# Antibody substitutions against a helical face of lactoylglutathione lyase

The binder, an antibody Fv, covers a largely helical surface of lactoylglutathione lyase from Bacillota. At its centre, a helix near the N-terminus mixes charged and nonpolar side chains, flanked by strands and the end of another helix. All structures and binding effects described here come from computational prediction, not laboratory measurement.

Target: MITGIHHVSMKCTAEEFPRVHAFYSELLGLPAEHEWNGGVMYRCGNCLIEIFNDQPGIREKGAVRHFAFCCDTVDETVKKLEEAGYECFVAPKEIILDSKPEVRARIAFVKGPVGEEIELFDEH

Starting Fv: VH: QVQLLQSGAELVRPGASVTLSCKASGYNFTVFLIHWVKQTPVRGLDWIGAFYPFSDKQASNQKVKGRAILTADKSSSTAYMELRSLTSEDSAVYYCTREGYVGQPLVWGTGTTVTVSS VL: DVLMTQTPLSLPVSLGGQASISCRSSQSIPPDSIYTTLEWYLQKPGQSPKLLIYKISNRASGVPDRFSGSGSGTDFTLKISRVETEDLGVYYCFQNNPWKSTFGGGTKLEIK

Computed backbone of the complex, before any changes:
Amino acid sequence: MITGIHHVSMKCTAEEFPRVHAFYSELLGLPAEHEWNGGVMYRCGNCLIEIFNDQPGIREKGAVRHFAFCCDTVDETVKKLEEAGYECFVAPKEIILDSKPEVRARIAFVKGPVGEEIELFDEH
Amino acid sequence: QVQLLQSGAELVRPGASVTLSCKASGYNFTVFLIHWVKQTPVRGLDWIGAFYPFSDKQASNQKVKGRAILTADKSSSTAYMELRSLTSEDSAVYYCTREGYVGQPLVWGTGTTVTVSS
Amino acid sequence: DVLMTQTPLSLPVSLGGQASISCRSSQSIPPDSIYTTLEWYLQKPGQSPKLLIYKISNRASGVPDRFSGSGSGTDFTLKISRVETEDLGVYYCFQNNPWKSTFGGGTKLEIK
């Protein structure tokens, strides 16, 4: 039985890795729970973010559009990321998804150190 | 608070080597690059190289390539630069810095004066 | 290696006047890259360099709006309006790259 998402995995080059590692571990504050020379897994609640640092990977957009963090401080987090030089391409805003049940949230989108699209999501 | 405490002044002869130290505190030493920067009155600031404690990877500029060896001791959070085959042109103040995020300042070490004199 | 050429080397100004400092890179610097960016620093005697401008035109926290950065490609400019005594020192442009950074040669801003 599937019981959850264990991790999301991404790639970067060894040259890119110092800024990727600082982004996830220090700027976002996600503990580096598993480290090896070729990468890191960062703890985020019940899920891990995995970074391999051995090659650029595929950076073209595909069916996987983004991933979203639960975030209770969306506006403050966007400000912190922008001050560190990262792009916010969807400014903080309220949304209503007309689903059953309905979803109400404050959200934003930022671009990560290797172009990954990251949503910040504060569900009401 | 983030601090980089550098070793004391060095007086050395031409042709010798020197090893400078940079003890870091107040942050996760392995996560951020350490840069080394040279400063003289004539040339101002001149970036020398970088070292990444996580992986032990290093790079240096073309002027010092092959003469600069960058290392660290993770257990003491201390970075080192060994500069070999010294000449009078190597007389300078040498800083270590911790790289920050693009929108934040570098954290500068206290500086080490190296004097190369016959 | 990216070469950063900064002019002038010395810039005398009157208090309250305007100053303009030029920086040219040997390679193009993309405006939206977080991997290779263009920055400006001020260093006063006996102090560490202080960040003024990052990503070509963004003022760092606490930097007055009389400092402005501009440019694109290989040509970049720092402008200072209404120069004050606290603005005196040596200005550096800086090509920020995690593995191969380069400082410009510096511009000494001083009173005429």

H: and L: mark the binder's heavy and light chains, each numbered sequentially; target residues have no prefix. Each candidate is built on and compared with the running best, initially the starting Fv.

## Glutamate in place of H:Phe32

H:Phe32, in CDR-H1, rests against Ala22 and Glu26 of the central helix. With glutamate here, predicted affinity decreases sharply, and the Fv cannot be placed reliably. The substitution probably removes useful nonpolar cover while bringing a negative charge close to Glu26.

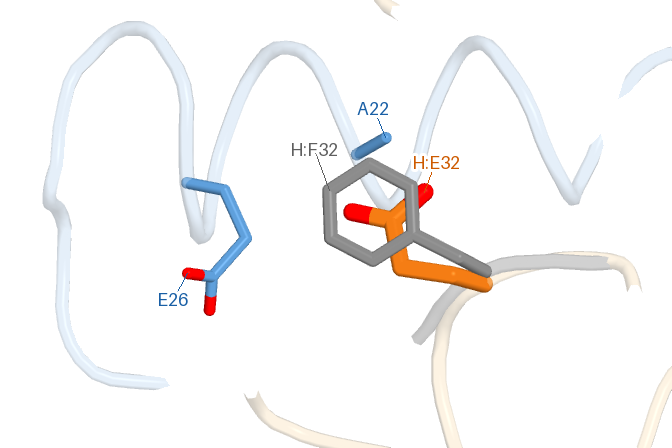
Glutamate (orange) in place of H:Phe32 (gray), overlaid on the earlier pose, with target Ala22 and Glu26 (blue). In every panel, a dashed line is a polar contact in that particular model; the text follows the consensus of the predictions, so the two can differ.

## Asparagine in place of H:Val31

Neighbouring H:Val31 lies against His21, Ala22 and Glu26. Asparagine ranks worse. It hydrogen-bonds to His21, Ser25 and Glu26, while H:Phe54 loses contact with Trp36 and Asn37. The new bonds may not repay the cost of stripping water from the amide.

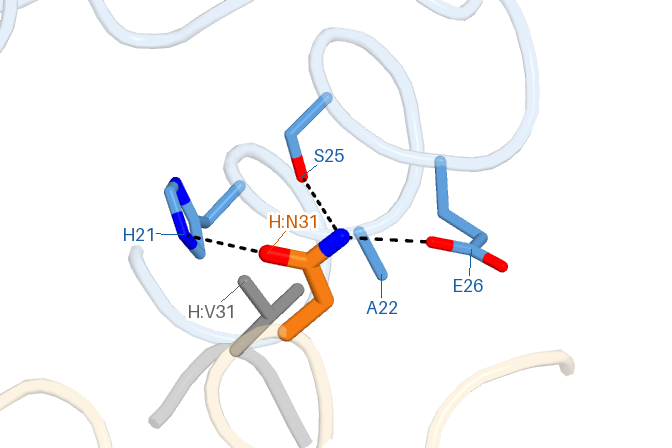
Asparagine in place of H:Val31, with His21, Ala22, Ser25 and Glu26.

## Isoleucine in place of H:Phe54, phenylalanine in place of L:Tyr54, aspartate in place of L:Pro98

H:Phe54, in CDR-H2, bridges helix residues Phe17 and His21 and the strand region at Glu35, Trp36, Asn37 and Val40. Framework L:Tyr54 grazes Glu82 and Glu83, and L:Pro98 in CDR-L3 leans on Arg19. The candidate comes out far behind in the prediction, with no dependable binding geometry. Losing the broad aromatic contact is plausibly costly, though no substitution is tested alone.

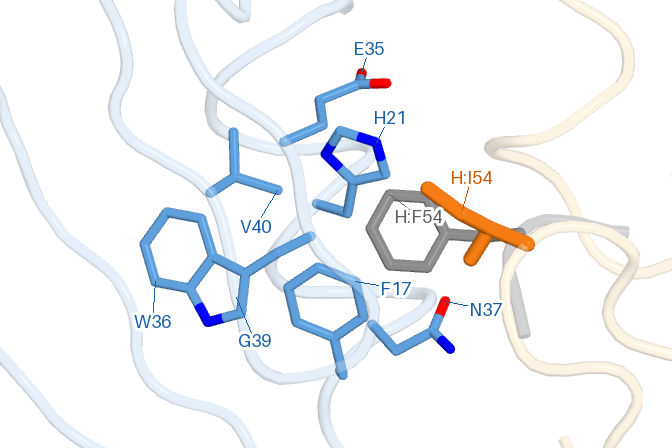
Isoleucine in place of H:Phe54, overlaid on the earlier pose beside Phe17, His21, Glu35 and Val40.

## Arginine in place of H:Asn28, leucine in place of H:Phe54, glycine in place of H:Tyr101

H:Asn28 in CDR-H1 brushes Glu26, and H:Phe54 spans helix and strands. H:Tyr101 in CDR-H3 covers Ala22, Leu27 and Ala84, hydrogen-bonding to the backbones of the first two. Predicted affinity decreases greatly, and the complex becomes uncertain. Removing two rings probably leaves too little packing, and glycine may also loosen CDR-H3.

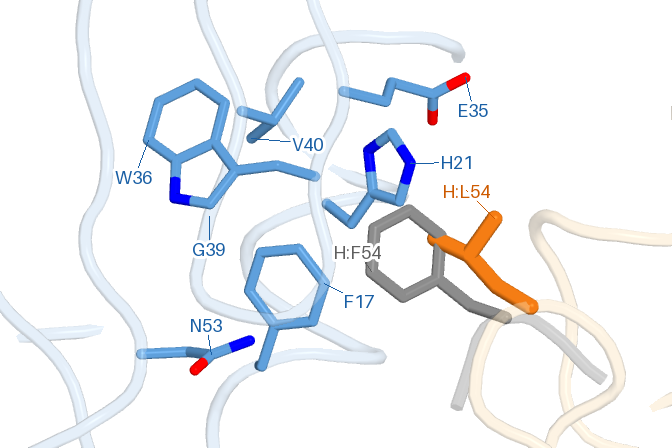
Leucine in place of H:Phe54, with Phe17, His21, Glu35 and Val40.

## Tryptophan in place of H:Val31, tyrosine in place of H:Leu33, leucine in place of L:Ile34

In CDR-H1, H:Val31 meets His21, Ala22 and Glu26, and H:Leu33 sits on Pro18. L:Ile34 in CDR-L1 touches Tyr86 and Pro113, its backbone hydrogen-bonding to Arg19. The combination is expected to hurt badly, and no reliable arrangement emerges. The two larger rings may crowd the helix.

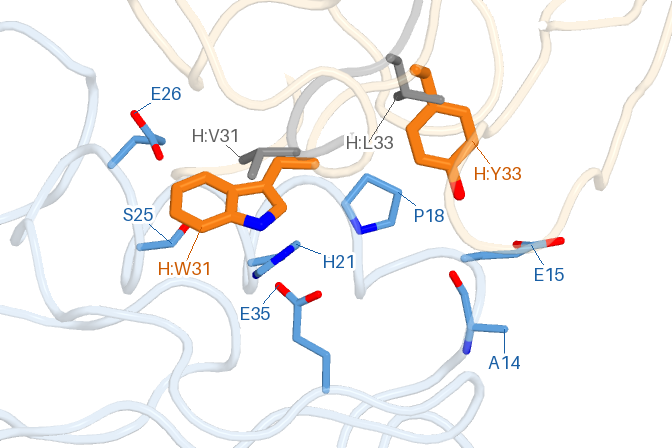
Tryptophan in place of H:Val31 and tyrosine in place of H:Leu33, overlaid on the earlier pose near Pro18, His21 and Glu26.

## Asparagine in place of H:Ser55, aspartate in place of H:Glu99, phenylalanine in place of H:Tyr101

H:Ser55 in CDR-H2 has no lasting target contact. In CDR-H3, H:Glu99 forms a salt bridge with Arg19, and H:Tyr101 covers Ala22, Leu27 and Ala84. Predicted affinity increases, making this candidate the running best.

H:Asp99 keeps the salt bridge, and Arg19 trades its hydrogen bond with L:Asn96 for one with the H:Gly100 backbone. H:Phe101 gives up tyrosine's hydrogen bonds but retains its packing and adds Glu26, while H:Asn55 just reaches Asn37. A shorter acid or a less polar ring may fit the helix better, but their contributions cannot be separated.

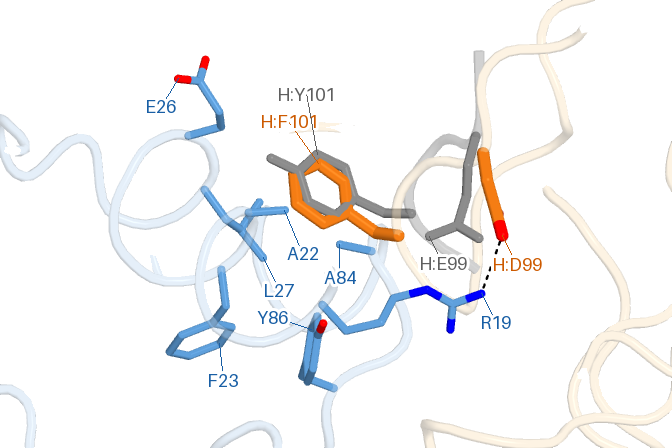
Phenylalanine in place of H:Tyr101 and aspartate in place of H:Glu99, with Arg19, Ala22, Glu26, Leu27 and Ala84.

## Leucine in place of H:Val31, phenylalanine in place of H:Tyr52, alanine in place of H:Gly103

H:Val31 contacts His21, Ala22 and Glu26, and H:Tyr52 in CDR-H2 covers Phe17 and Pro18. H:Gly103 in CDR-H3 shares a backbone hydrogen bond with Ala84. This candidate ranks far worse and has no trustworthy placement. Leucine may be too long, or alanine may restrict a loop shape that glycine allows.

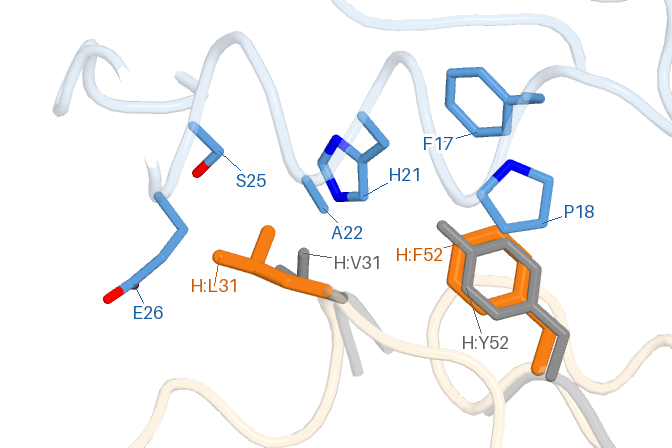
Leucine in place of H:Val31 and phenylalanine in place of H:Tyr52, with Phe17, Pro18, His21 and Glu26.

## Serine in place of H:Tyr52, glycine in place of H:Asp99, arginine in place of L:Tyr35

H:Tyr52 covers Phe17 and Pro18, H:Asp99 pairs with Arg19, and L:Tyr35 in CDR-L1 lies on Glu16. A large decrease in predicted affinity follows, leaving the contacts unresolved. Any attraction between arginine and the nearby glutamates seems unable to offset losing ring packing and the salt bridge.

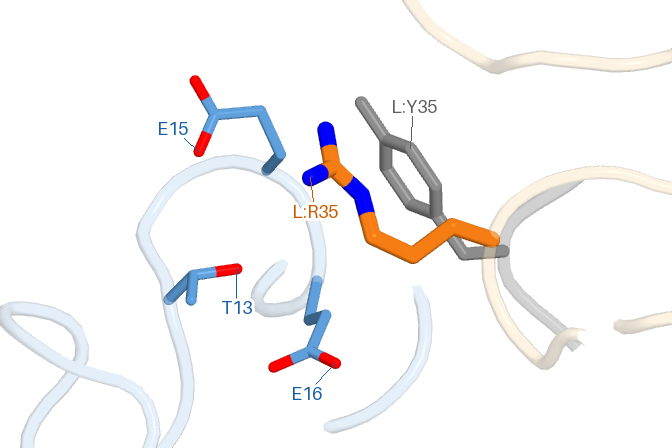
Arginine in place of L:Tyr35, overlaid on the earlier pose beside Thr13, Glu15 and Glu16.

## Phenylalanine in place of H:Tyr52

This substitution removes only the hydroxyl from the ring over Phe17 and Pro18. It comes out behind in the prediction. The ring keeps both contacts and adds His21, but H:Val31 loses His21 and H:Phe54 loses Trp36 and Asn37. The hydroxyl may help position this cluster. The setback is smaller than when H:Leu31 and H:Ala103 accompany it, suggesting that at least one of those adds harm.

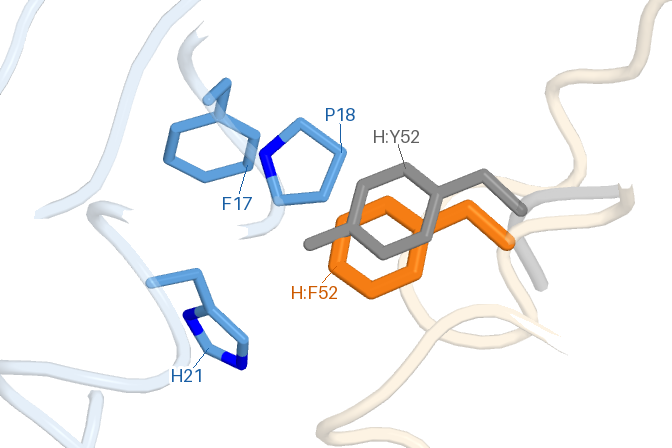
Phenylalanine in place of H:Tyr52, with Phe17, Pro18 and His21.

## Isoleucine in place of H:Gly100, tyrosine in place of H:Phe101, proline in place of H:Gly103

The backbones of H:Gly100 and H:Gly103 hydrogen-bond to Arg19 and Ala84 respectively, while H:Phe101 touches Ala22, Glu26, Leu27 and Ala84. Predicted affinity is essentially unchanged, and the running best stands. Both backbone bonds disappear, but H:Tyr101 bonds to the Leu27 backbone, L:Tyr54 to the Glu83 backbone and L:Asn96 to Arg19. Gains and losses appear to cancel.

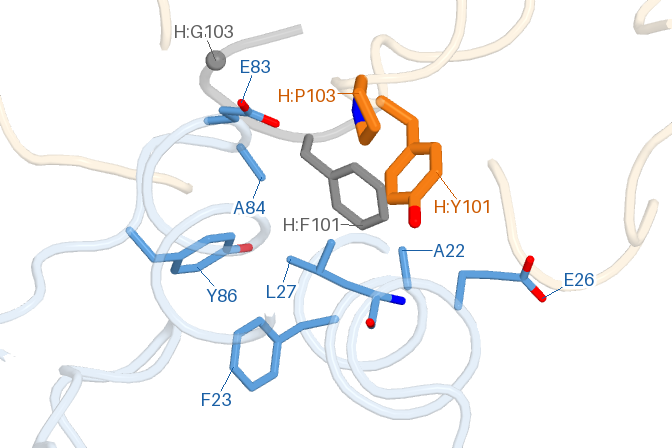
Tyrosine in place of H:Phe101 and proline in place of H:Gly103, with Glu26, Leu27, Glu83 and Ala84.

## Alanine in place of H:Leu33, glycine in place of H:Asp56, tyrosine in place of H:Phe101

H:Leu33 sits on Pro18, H:Asp56 in CDR-H2 makes no persistent contact, and H:Phe101 spans the two helices. Together the substitutions are expected to hurt. Alanine falls short of Pro18, H:Tyr101 lacks the Glu26 contact, and H:Phe54 loses Trp36 and Asn37, although L:Asn96 regains Arg19. Uncovering Pro18 is one plausible cause.

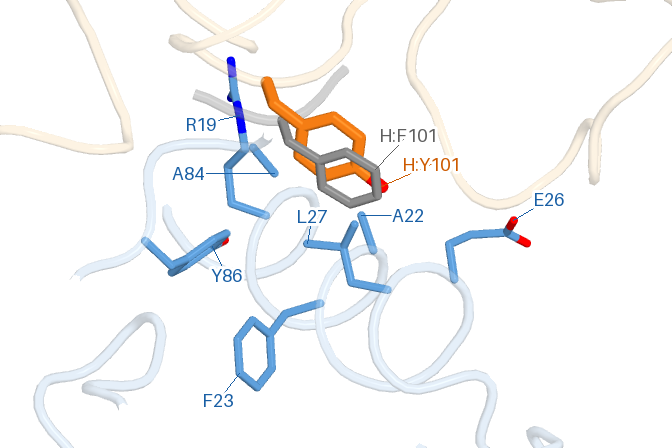
Tyrosine in place of H:Phe101, with Ala22, Glu26, Leu27 and Ala84.

## Leucine in place of L:Tyr35

L:Tyr35 rests on Glu16, near the start of the central helix. Leucine comes out ahead in the prediction and joins the running best. It contacts both Glu15 and Glu16. Elsewhere, H:Val31 gains Ser25, H:Gln104 gains Ala84, and Arg19 switches from H:Gly100 back to L:Asn96. The smaller side chain may fit the glutamates' hydrocarbon stems better, letting other loops settle.

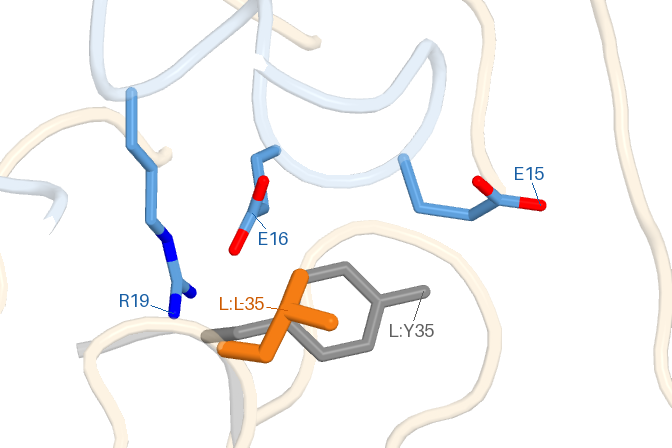
Leucine in place of L:Tyr35, with Glu15, Glu16 and Arg19.

## Valine in place of H:Leu33, methionine in place of H:Gly100, tyrosine in place of H:Val102

H:Leu33 covers Pro18. In CDR-H3, H:Gly100 now only skims Arg19 and Ala22, and H:Val102 grazes Arg19, Ala84 and Gly85. The candidate ranks about level and is not kept. Valine preserves the Pro18 contact, while methionine merely brushes Arg19. H:Tyr102 takes up Ala84 as H:Phe101 and H:Gly103 lose it, suggesting an exchange with no net benefit.

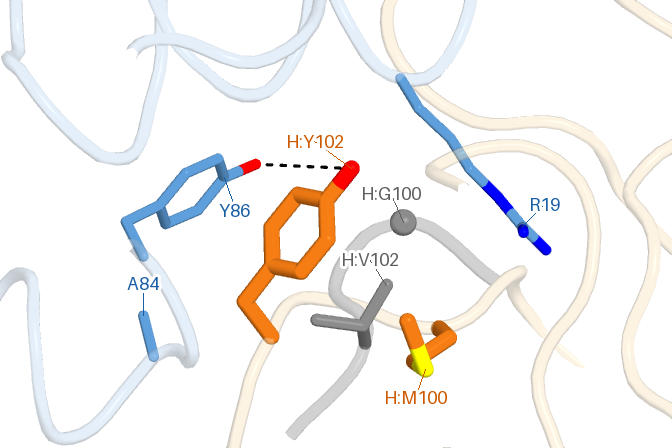
Tyrosine in place of H:Val102 and methionine in place of H:Gly100 near Arg19, Ala84 and Tyr86, with the earlier binder overlaid on the new pose.

## Histidine in place of H:Leu33

H:Leu33 presents a nonpolar surface to Pro18. Histidine decreases predicted affinity steeply, and no convincing complex forms. Its rigid, polar ring probably suits this spot poorly. The candidates carrying tyrosine, alanine and valine, though altered elsewhere too, fit a preference for a medium-sized aliphatic side chain.

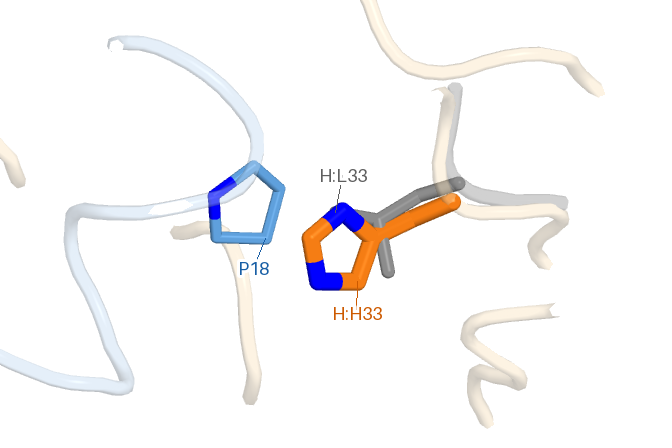
Histidine in place of H:Leu33, overlaid on the earlier pose beside Pro18.

## Valine in place of L:Tyr54

Framework L:Tyr54 now lies against the loop residue Gly85. Valine leaves predicted affinity about the same and is not carried forward. It makes no consistent target contact, so the Gly85 packing appears dispensable.

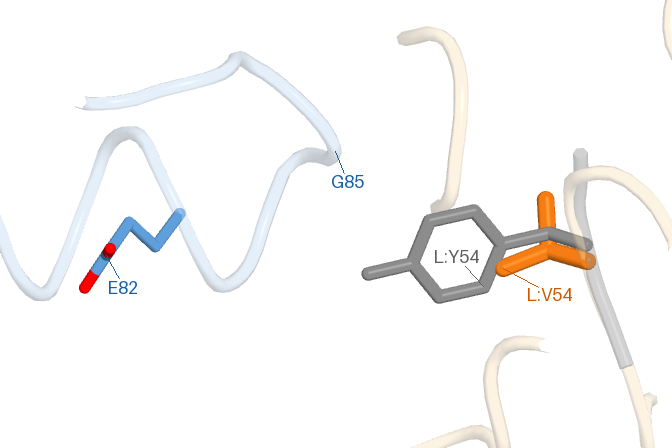
Valine in place of L:Tyr54, with Glu82 and Gly85.

## Isoleucine in place of H:Phe101, asparagine in place of L:Tyr54, aspartate in place of L:Asn96

H:Phe101 covers Ala22, Leu27 and Ala84, L:Tyr54 touches Gly85, and L:Asn96 in CDR-L3 hydrogen-bonds to Arg19. The combination ranks far worse. L:Asp96 forms a salt bridge with Arg19, but the other two positions disengage. Since valine is tolerated at L:54, the missing H:101 ring is the likelier culprit, although a second acid beside Arg19 could contribute.

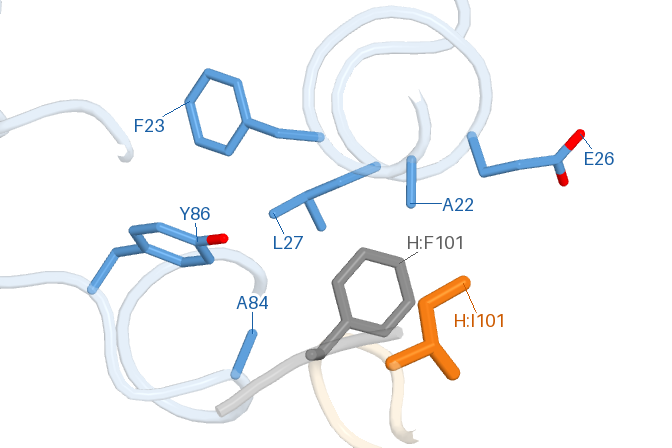
Isoleucine in place of H:Phe101, with Ala22, Leu27 and Ala84.

## The resulting design and the target's preferences

The best design carries asparagine in place of H:Ser55, aspartate in place of H:Glu99, phenylalanine in place of H:Tyr101 and leucine in place of L:Tyr35. It ranks far better than the starting Fv, and its interface is predicted with confidence.

Final Fv: VH: QVQLLQSGAELVRPGASVTLSCKASGYNFTVFLIHWVKQTPVRGLDWIGAFYPFNDKQASNQKVKGRAILTADKSSSTAYMELRSLTSEDSAVYYCTRDGFVGQPLVWGTGTTVTVSS VL: DVLMTQTPLSLPVSLGGQASISCRSSQSIPPDSILTTLEWYLQKPGQSPKLLIYKISNRASGVPDRFSGSGSGTDFTLKISRVETEDLGVYYCFQNNPWKSTFGGGTKLEIK

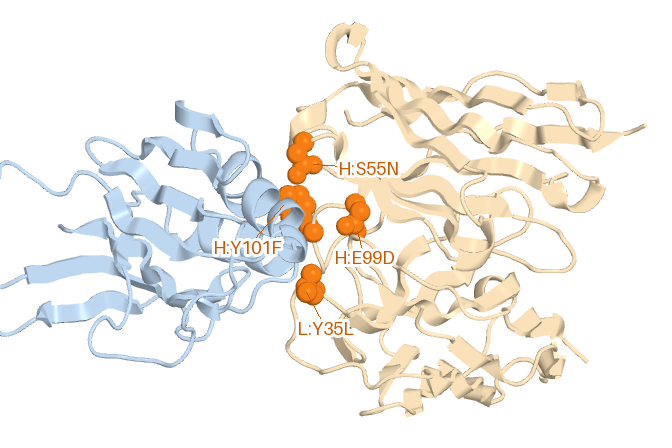
The final complex, with the target pale blue, the binder pale orange and the substituted side chains as orange spheres.

The predictions favor compact aliphatic side chains along the central helix: valine at H:31, leucine or possibly valine at H:33 over Pro18, and leucine at L:35 against Glu15 and Glu16. They also favor aromatic cover from H:Phe32 over Ala22 and Glu26, and from H:Tyr52 over Phe17 and Pro18. Rings seem preferred at H:54, between helix and strands, and at H:101, between the helices, though that evidence comes from combined substitutions.

Arg19 is the polar centre of the modelled interface, held by an acid at H:99, the L:Ile34 backbone, L:Asn96 and L:Pro98. Nearby L:Trp99 engages Glu15 and Pro18 but remains untested. The predictions argue against an acid at H:32, polar replacements such as asparagine at H:31 or histidine at H:33, and combinations that strip heavy-chain rings or enlarge CDR-H1 side chains. On this surface, they favor preserving close nonpolar fit over trading it for extra hydrogen bonds or salt bridges.